The target is a ParB N-terminal domain-containing protein from an uncultured Roseobacter sp.

Target sequence: MQVDFMPLKEKFTIADVRIPLKRKKTLDPAKVEDIAYDILENGQTTPIRLRTEKGGGYILVEGYHRLEALRAIGENEVKGYLVHAQLH

Starting nanobody, numbered sequentially rather than by an antibody convention: QVQLVESGGGSVQAGGSLRLSCAASGYTAGIFLIAWFRQAPGKGDERVAVIRTSSGSTNYADSVKGRFTISQDNAKNTVYLQMNSLKPEDTALYYCASAEISDEGNPSRNWGQGTQVTVSS

Here is the predicted structure of the unmutated complex.
Amino acid sequence: MQVDFMPLKEKFTIADVRIPLKRKKTLDPAKVEDIAYDILENGQTTPIRLRTEKGGGYILVEGYHRLEALRAIGENEVKGYLVHAQLH
Amino acid sequence: QVQLVESGGGSVQAGGSLRLSCAASGYTAGIFLIAWFRQAPGKGDERVAVIRTSSGSTNYADSVKGRFTISQDNAKNTVYLQMNSLKPEDTALYYCASAEISDEGNPSRNWGQGTQVTVSS
Repeated sequence: MQVDFMPLKEKFTIADVRIPLKRKKTLDPAKVEDIAYDILENGQTTPIRLRTEKGGGYILVEGYHRLEALRAIGENEVKGYLVHAQLH
Repeated sequence: QVQLVESGGGSVQAGGSLRLSCAASGYTAGIFLIAWFRQAPGKGDERVAVIRTSSGSTNYADSVKGRFTISQDNAKNTVYLQMNSLKPEDTALYYCASAEISDEGNPSRNWGQGTQVTVSS
């Protein structure tokens, strides 16, 4: 499988994205608030990164503050890239 | 948990005005954003107005700019939507929603059951 070719940019249902417990402890409320207002003014410009999870659904790889900002303003979908392996 | 209760809906003729209220109770300290949404029959939800509770900064959908005003009264934990120059197209169930982050850093959202606005020609 050619995983290092350009990943497809898609829209994903936010409810289908699981946040790892380790990542949940990194949430900064001020960042969520600022990003939420930036999205209201400019739209989502930076996709999140996520991977498929065994048994279905997705796991967040990067973009936790962006995902929570979208949730906060009432969006049900997020722009993202599917990645095959952890990049960093 | 946050609980939201809307009030102030009703019937009005086109060109009229209504003021909606969204009263928040429970753990309100973590709320950073309150928004008004509307759902018209056979249509999806539309975010019509948002207020940043810390600064009072606002954002509006193009469909309501210049006619609707969102405001807050922190002493009453209440957010208002002043709706002027109402059109039949504004007929919808209006509800408010909050975004919160708890002291433990857990994000959540809450919404009320809504208040009906009907605008007749």

All structures and outcomes below are computed predictions, and none has been checked by experiment.

The first step gives the nanobody leucine in place of Ile101 and threonine in place of Asn106, both in CDR3. The variant is predicted to bind much more weakly than the starting design. Ile101 rests against target Pro29 and Val32, whereas Asn106 makes no lasting contact. Leucine branches differently and may fit that nonpolar patch poorly, but the variant has no reliable pose to show this.

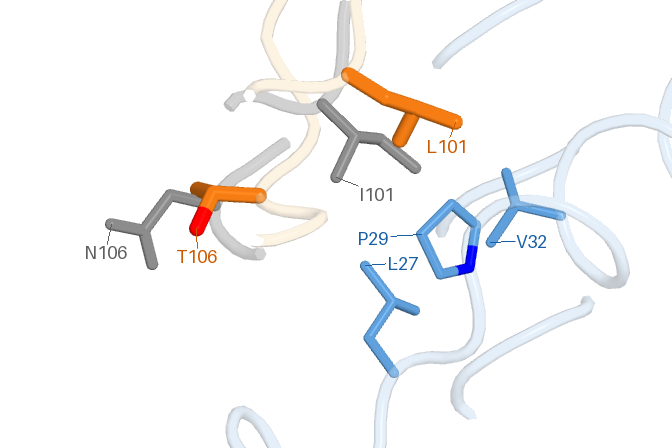
Leucine in place of Ile101 and threonine in place of Asn106, with old side chains gray, new ones orange, and target Leu27, Pro29 and Val32 blue. The close-ups each come from a single predicted structure, whose polar contacts are dashed; a bond that most other predictions lack is treated as absent in the text.

Arginine in place of Phe32 (CDR1), with serine in place of Gly105 (CDR3), is predicted to be severely damaging. Phe32 lies against target Glu33 and Ala72, and Gly105 only grazes target Leu27. No dependable complex emerges. A charged side chain may be a poor substitute for the ring's nonpolar packing, though either edit could be responsible.

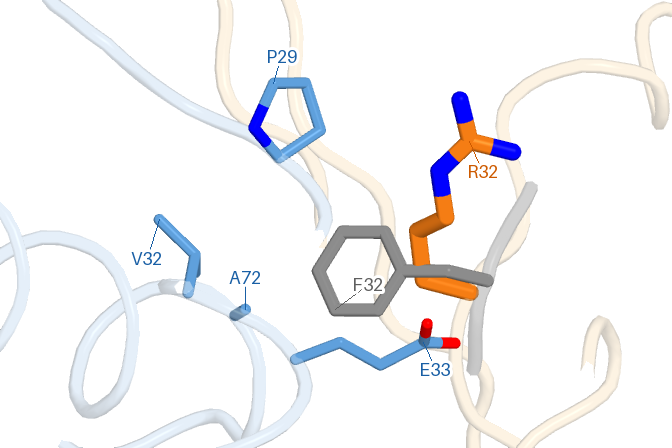
Arginine in place of Phe32, near target Pro29, Val32, Glu33 and Ala72.

With asparagine in place of Arg52 (CDR2) and valine in place of Ile101, predicted binding is again far weaker. Arg52 forms salt bridges with target Glu33 and Asp34 and lies against target Tyr37. Neutral asparagine cannot make those bridges, and valine offers less nonpolar surface than isoleucine. Both losses could matter, although the variant's placement is uncertain.

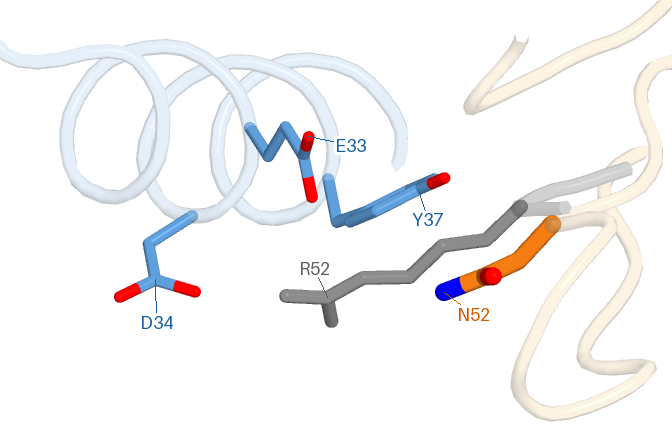
Asparagine in place of Arg52, near target Glu33, Asp34 and Tyr37.

The next step puts serine in place of Ala99 and glycine in place of Pro107, both in CDR3, and is predicted to be advantageous. Ser99 keeps alanine's contact with target Ala72 and adds a hydrogen bond to its backbone. Gly107 gives up proline's packing against target Leu27 and Glu68 but hydrogen-bonds to Glu68 through its backbone, plausibly using the amide hydrogen that proline lacks. Elsewhere, nanobody Arg109 gains a bond to the target's Ile73 backbone, while framework Arg47 loses its salt bridge to target Glu75. Both edits enter the running best.

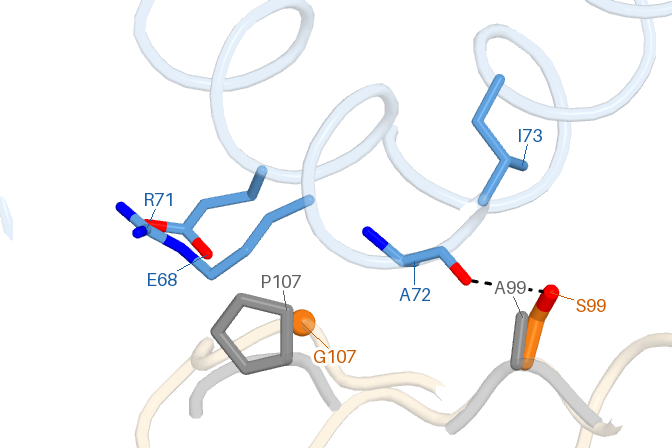
Glycine in place of Pro107 and serine in place of Ala99, near target Glu68, Arg71, Ala72 and Ile73, with the old nanobody laid onto the new pose.

Leucine in place of Phe32, together with alanine in place of Ser57 (CDR2), is predicted to bind much more weakly than this running best. Leu32 keeps target Glu33 but trades target Ala36 and Ala72 for Val32. Ala57 settles against target Tyr37, which serine only brushes. These modest changes do not explain so large a decline.

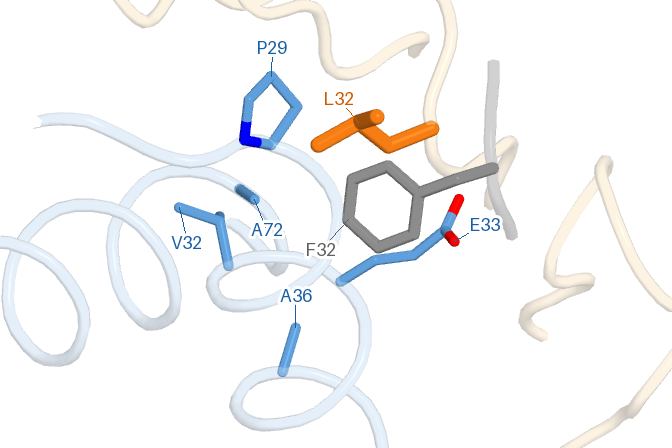
Leucine in place of Phe32, near target Pro29, Val32, Glu33, Ala36 and Ala72.

Arginine in place of Gly105 and lysine in place of Gly107 are together predicted to be very damaging. Neither new residue holds a contact with the target, and the backbone bond from position 107 to target Glu68 disappears. Long, charged side chains may keep this stretch of CDR3 from lying close to the surface.

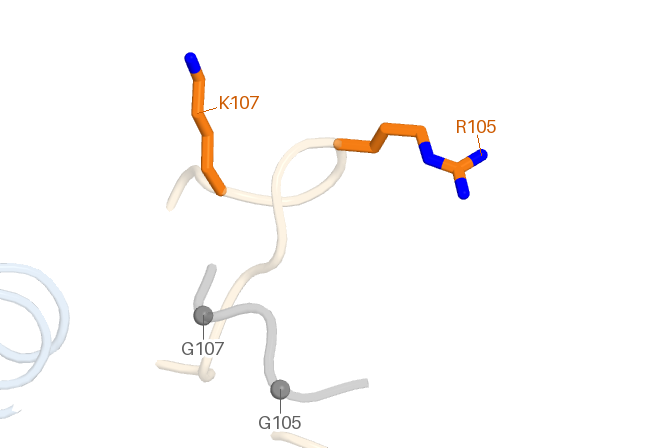
Arginine in place of Gly105 and lysine in place of Gly107, with the old nanobody laid onto the new pose and no target residue near enough to draw.

Leucine in place of Phe32 is tried again, now with lysine in place of Arg52, and the variant is predicted to bind more tightly. Leu32 again meets target Val32 and Glu33. Lys52 loses arginine's salt bridge to target Glu33 but keeps the one to Asp34 and the packing against Tyr37. Nanobody Leu33 gains contact with target Ala36, and nanobody Ser54 adds a backbone bond to target Glu33. The effect of Leu32 appears to depend on the edit that accompanies it. This pair joins the running best.

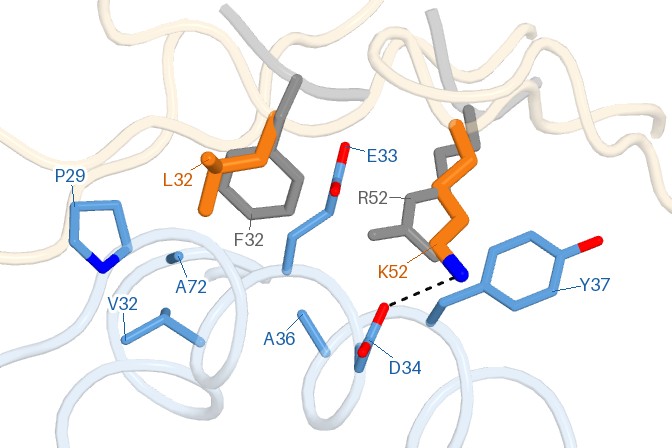
Lysine in place of Arg52 and leucine in place of Phe32, near target Pro29, Val32, Glu33, Asp34, Ala36, Tyr37 and Ala72.

Asparagine in place of Thr53 (CDR2), with histidine in place of Gly107, is predicted to bind more weakly. Asn53 gains a backbone bond to target Glu33, which threonine scarcely reaches. His107 hydrogen-bonds to target Glu68 and lies against Arg71 and Ala72. However, nanobody Leu33 loses target Ala36 and Tyr37, and nanobody Leu32 loses target Glu33, so the new contacts may come at the expense of CDR1 packing.

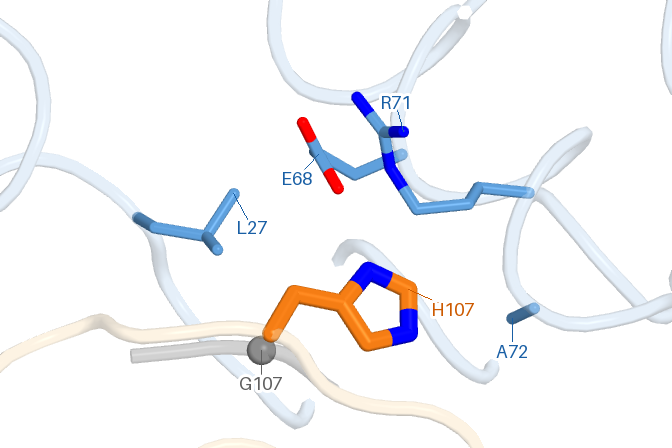
Histidine in place of Gly107, near target Leu27, Glu68, Arg71 and Ala72, with the old nanobody laid onto the new pose.

For aspartate in place of Glu100 and tryptophan in place of Arg109, both in CDR3, the prediction is much weaker binding. Glu100 hardly reaches the target, but Arg109 bonds to the backbone of target Ile73 and rests on Ile73 and Gly74. A rigid indole may be unable to reproduce that arrangement, though the variant cannot be placed with certainty.

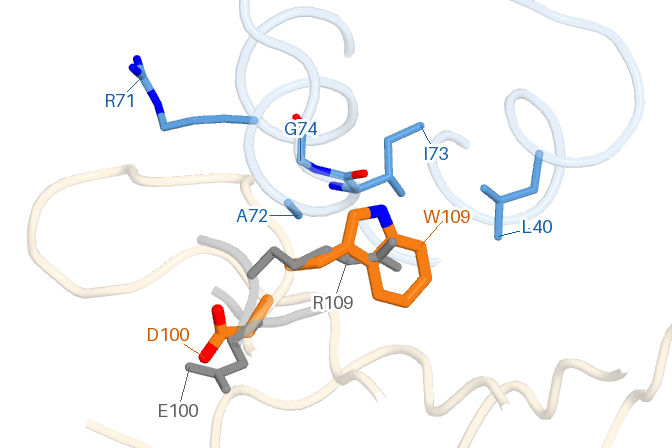
Tryptophan in place of Arg109 and aspartate in place of Glu100, near target Leu40, Arg71, Ala72, Ile73 and Gly74, with the variant laid onto the earlier pose.

Restoring arginine in place of Lys52 while putting phenylalanine in place of Gly105 is predicted to be highly damaging. No reliable pose results. Arginine has already bridged to target Asp34 in earlier designs, so suspicion falls partly on Phe105. In the running best, Gly105 bonds through its backbone to target Tyr64, an approach that a ring could obstruct.

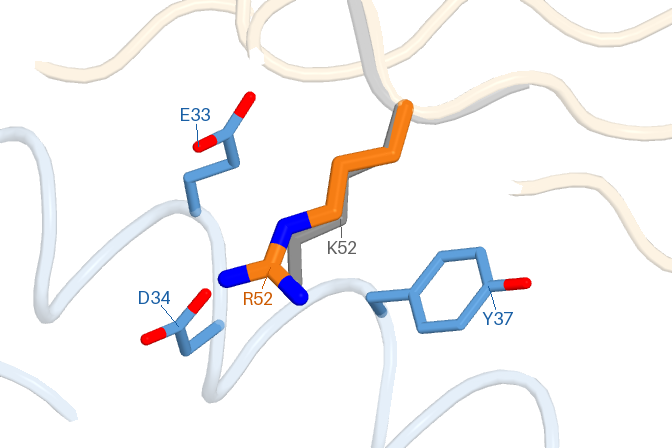
Arginine in place of Lys52, near target Glu33, Asp34 and Tyr37, with the variant laid onto the earlier pose.

A variant with tyrosine in place of Ile101 and methionine in place of Asn106 is predicted to bind far more weakly. Ile101 now sits against target Leu27, Pro29 and Val32, and Asn106 hydrogen-bonds to target Lys24. Tyrosine may be too large for the first site, and methionine is poorly suited to the second bond, but the new contacts are unresolved.

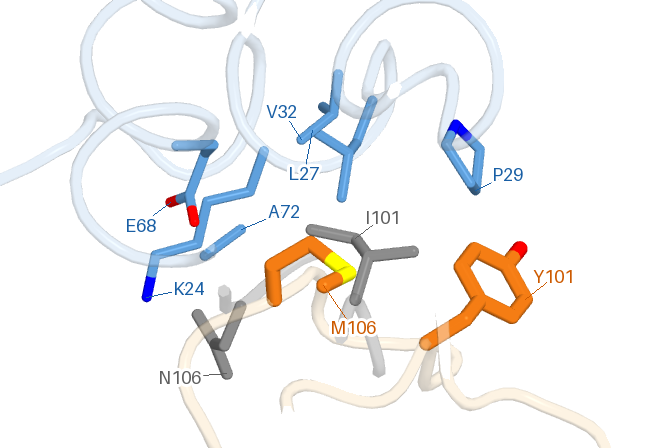
Tyrosine in place of Ile101 and methionine in place of Asn106, near target Lys24, Leu27, Pro29, Val32, Glu68 and Ala72.

Histidine in place of Gly105, combined with leucine in place of Arg109, is also predicted to be severely damaging. The complex is poorly defined. Leucine's side chain cannot bond to the target's Ile73 backbone as arginine's does, and histidine may crowd the approach to target Tyr64.

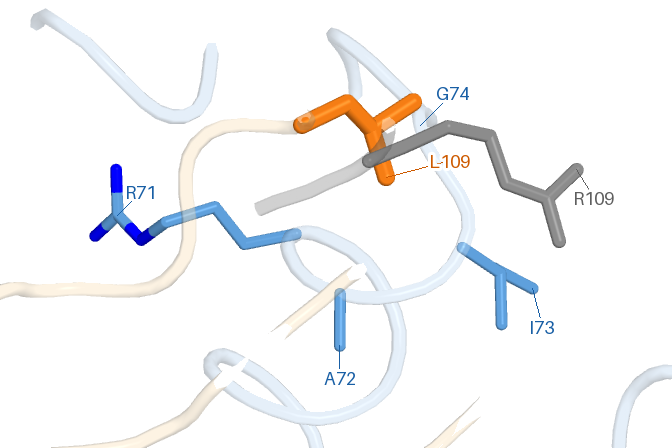
Leucine in place of Arg109, near target Arg71, Ala72, Ile73 and Gly74.

Predicted binding is much weaker with alanine in place of Ser57 and glutamine in place of Gly105, and no trustworthy pose is found. Glutamine could disturb the backbone bond to target Tyr64. Ser57 only skims target Tyr37, yet both variants carrying Ala57 fare badly, so the serine may matter in a way its contacts do not reveal.

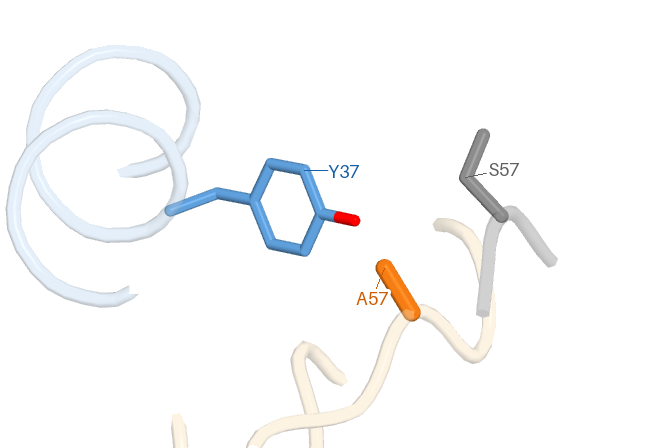
Alanine in place of Ser57, beside target Tyr37.

The next step returns phenylalanine in place of Leu32 and puts threonine in place of Ile101. It is predicted to bind far more weakly, and its pose is uncertain. Phenylalanine served in earlier designs, though never alongside Lys52. Threonine is smaller and more polar than isoleucine, which probably suits target Leu27, Pro29 and Val32 less well.

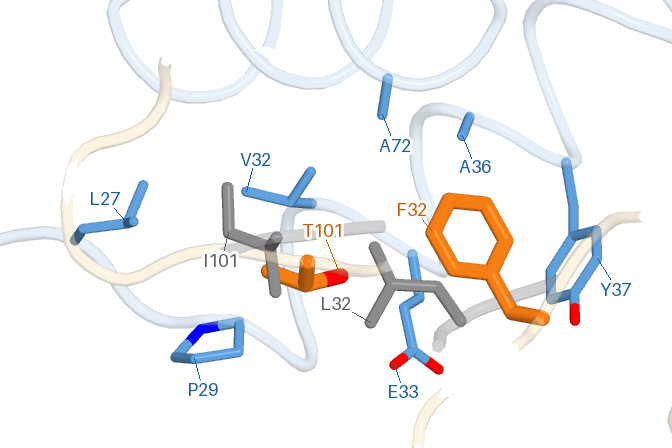
Phenylalanine in place of Leu32 and threonine in place of Ile101, near target Leu27, Pro29, Val32, Glu33, Ala36, Tyr37 and Ala72.

Alanine in place of Leu32 with valine in place of Ser54 (CDR2) is predicted to be strongly damaging. Ser54 bonds to target Glu33 through both side chain and backbone, and valine lacks the hydroxyl. Alanine may be too short to replace leucine against target Val32 and Glu33. Without a reliable pose, both explanations remain inferences.

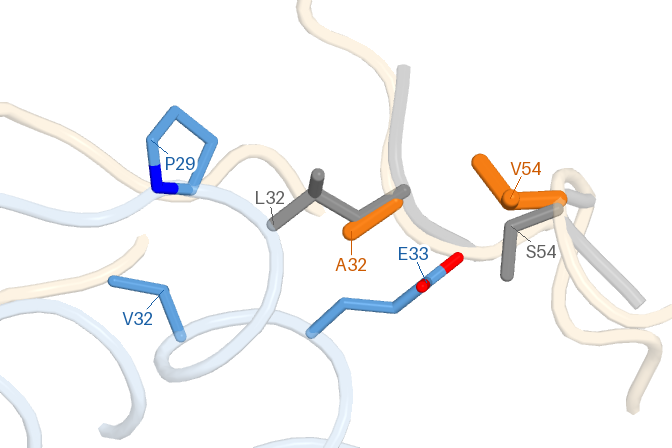
Alanine in place of Leu32 and valine in place of Ser54, near target Pro29, Val32 and Glu33, with the variant laid onto the earlier pose.

With arginine in place of Leu32 and glycine in place of Arg109, the nanobody is predicted to bind much more weakly. Its pose shifts. Arg32 touches target Glu33 but not Val32, and Gly109 makes a backbone-to-backbone bond with target Ala72 instead of arginine's contacts with Ile73 and Gly74. Nanobody Lys52 also stops packing against target Glu33 and Asp34, suggesting that the disturbance spreads to CDR2.

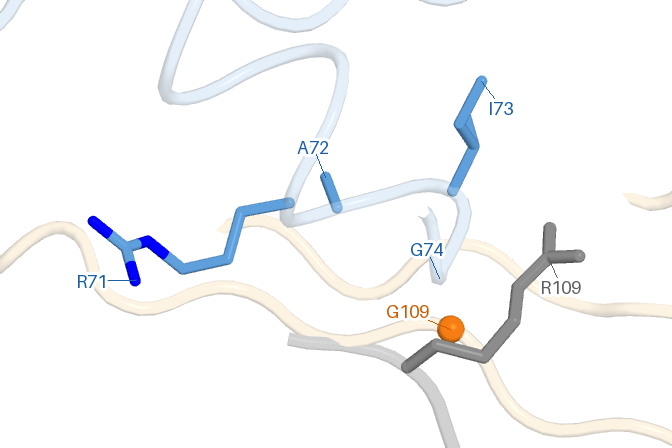
Glycine in place of Arg109, near target Arg71, Ala72, Ile73 and Gly74.

Proline in place of Ser99, paired with serine in place of Gly105, is predicted to be very damaging. The variant has no well-defined placement. Proline removes the hydroxyl that bonds to the target's Ala72 backbone and may distort the base of CDR3, while even serine may be too much side chain at position 105.

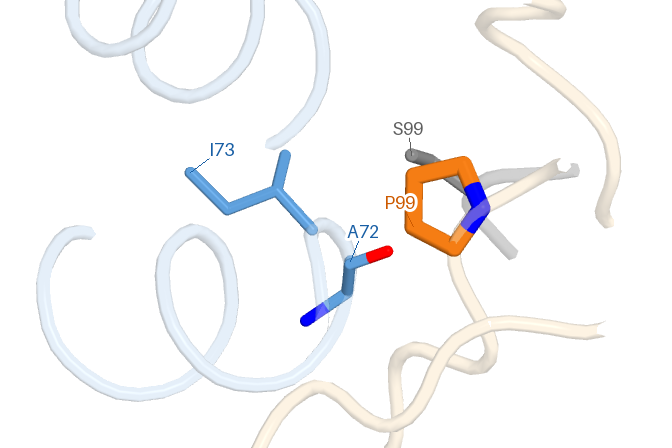
Proline in place of Ser99, near target Ala72 and Ile73, with the variant laid onto the earlier pose.

Tyrosine in place of Thr53 and threonine in place of Asn106 give a variant that is predicted to bind more tightly. Tyr53, like the threonine before it, only grazes target Glu33. Thr106 loses the hydrogen bond to target Lys24 and lightly touches Lys24, Glu68 and Arg71. The contacts do not account for the gain. Both edits are carried into the running best, and the acceptance of Thr106 here hints that Leu101 was the liability in the first step.

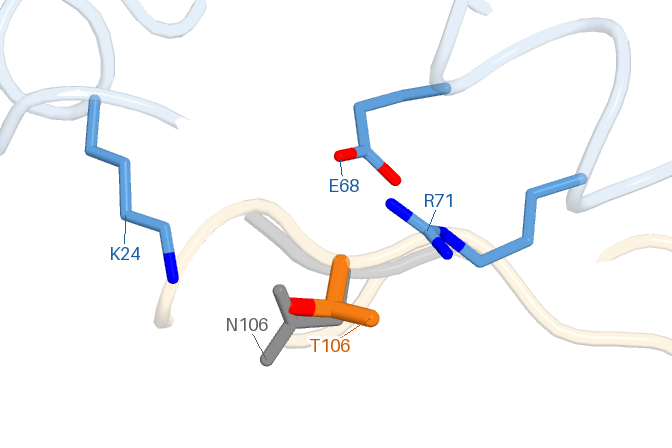
Threonine in place of Asn106, near target Lys24, Glu68 and Arg71.

Tryptophan in place of Ser57 with phenylalanine in place of Ile101 is predicted to bind far more weakly. No dependable pose emerges. Both edits add large rings, one beside target Tyr37 and one where isoleucine meets target Leu27, Pro29 and Val32, so crowding at either site is plausible.

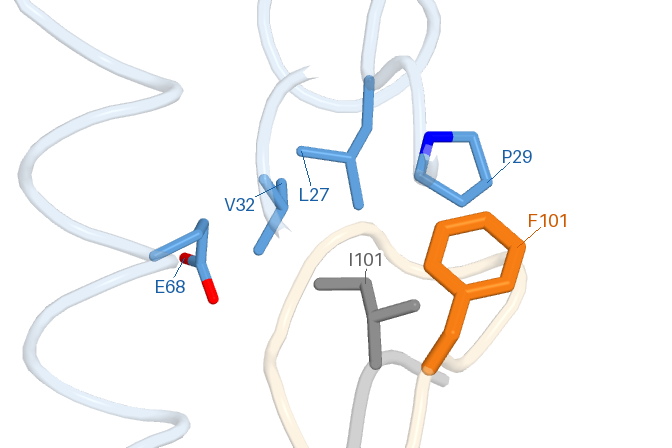
Phenylalanine in place of Ile101, near target Leu27, Pro29, Val32 and Glu68.

The best design overall carries Leu32, Lys52, Tyr53, Ser99, Thr106 and Gly107. It is predicted to bind much more tightly than the starting nanobody, with a well-defined modelled interface.

Final sequence: QVQLVESGGGSVQAGGSLRLSCAASGYTAGILLIAWFRQAPGKGDERVAVIKYSSGSTNYADSVKGRFTISQDNAKNTVYLQMNSLKPEDTALYYCASSEISDEGTGSRNWGQGTQVTVSS

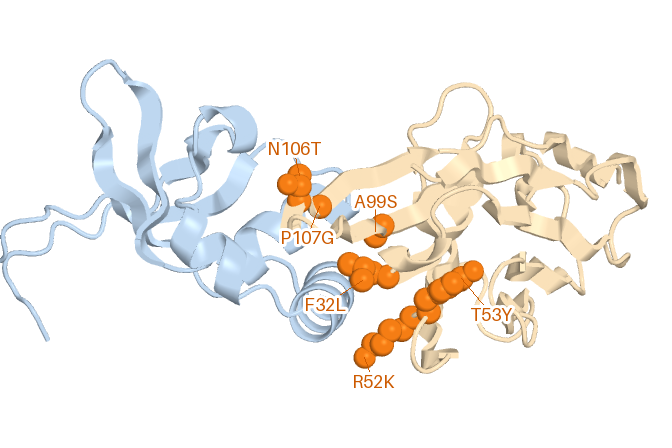
The final complex, with the target pale blue, the nanobody pale orange, and side chains that differ from the start as orange spheres.

Because every step pairs two edits, preferences at single positions are inferences. Along the target helix running from Pro29 to Glu41, the predictions favor nonpolar packing flanked by polar contacts. Nanobody Ile101 covers target Leu27, Pro29 and Val32, and every variant replacing it fares much worse. Nanobody Leu32 meets target Val32 and Glu33, while nanobody Leu33 and Val50 together cover target Ala36, Tyr37 and Leu40. Target Glu33 and Asp34 suit a positive residue at nanobody position 52, best seen as lysine paired with Leu32, and a hydroxyl at 54. Nanobody Arg47 and Asn59 add hydrogen bonds to the target's Leu40 backbone and Glu41, respectively.

From target Tyr64 to Gly74, the predictions favor a closely approaching CDR3. Glycines at 105 and 107 bond through their backbones to target Tyr64 and Glu68, and Ser99 and Arg109 bond to the backbones of target Ala72 and Ile73. They disfavor adding side chains at those glycines, replacing Ile101, Arg109 or Ser57, and putting arginine or alanine at position 32. Nanobody positions 53 and 106 barely engage the target and appear to leave more room for change.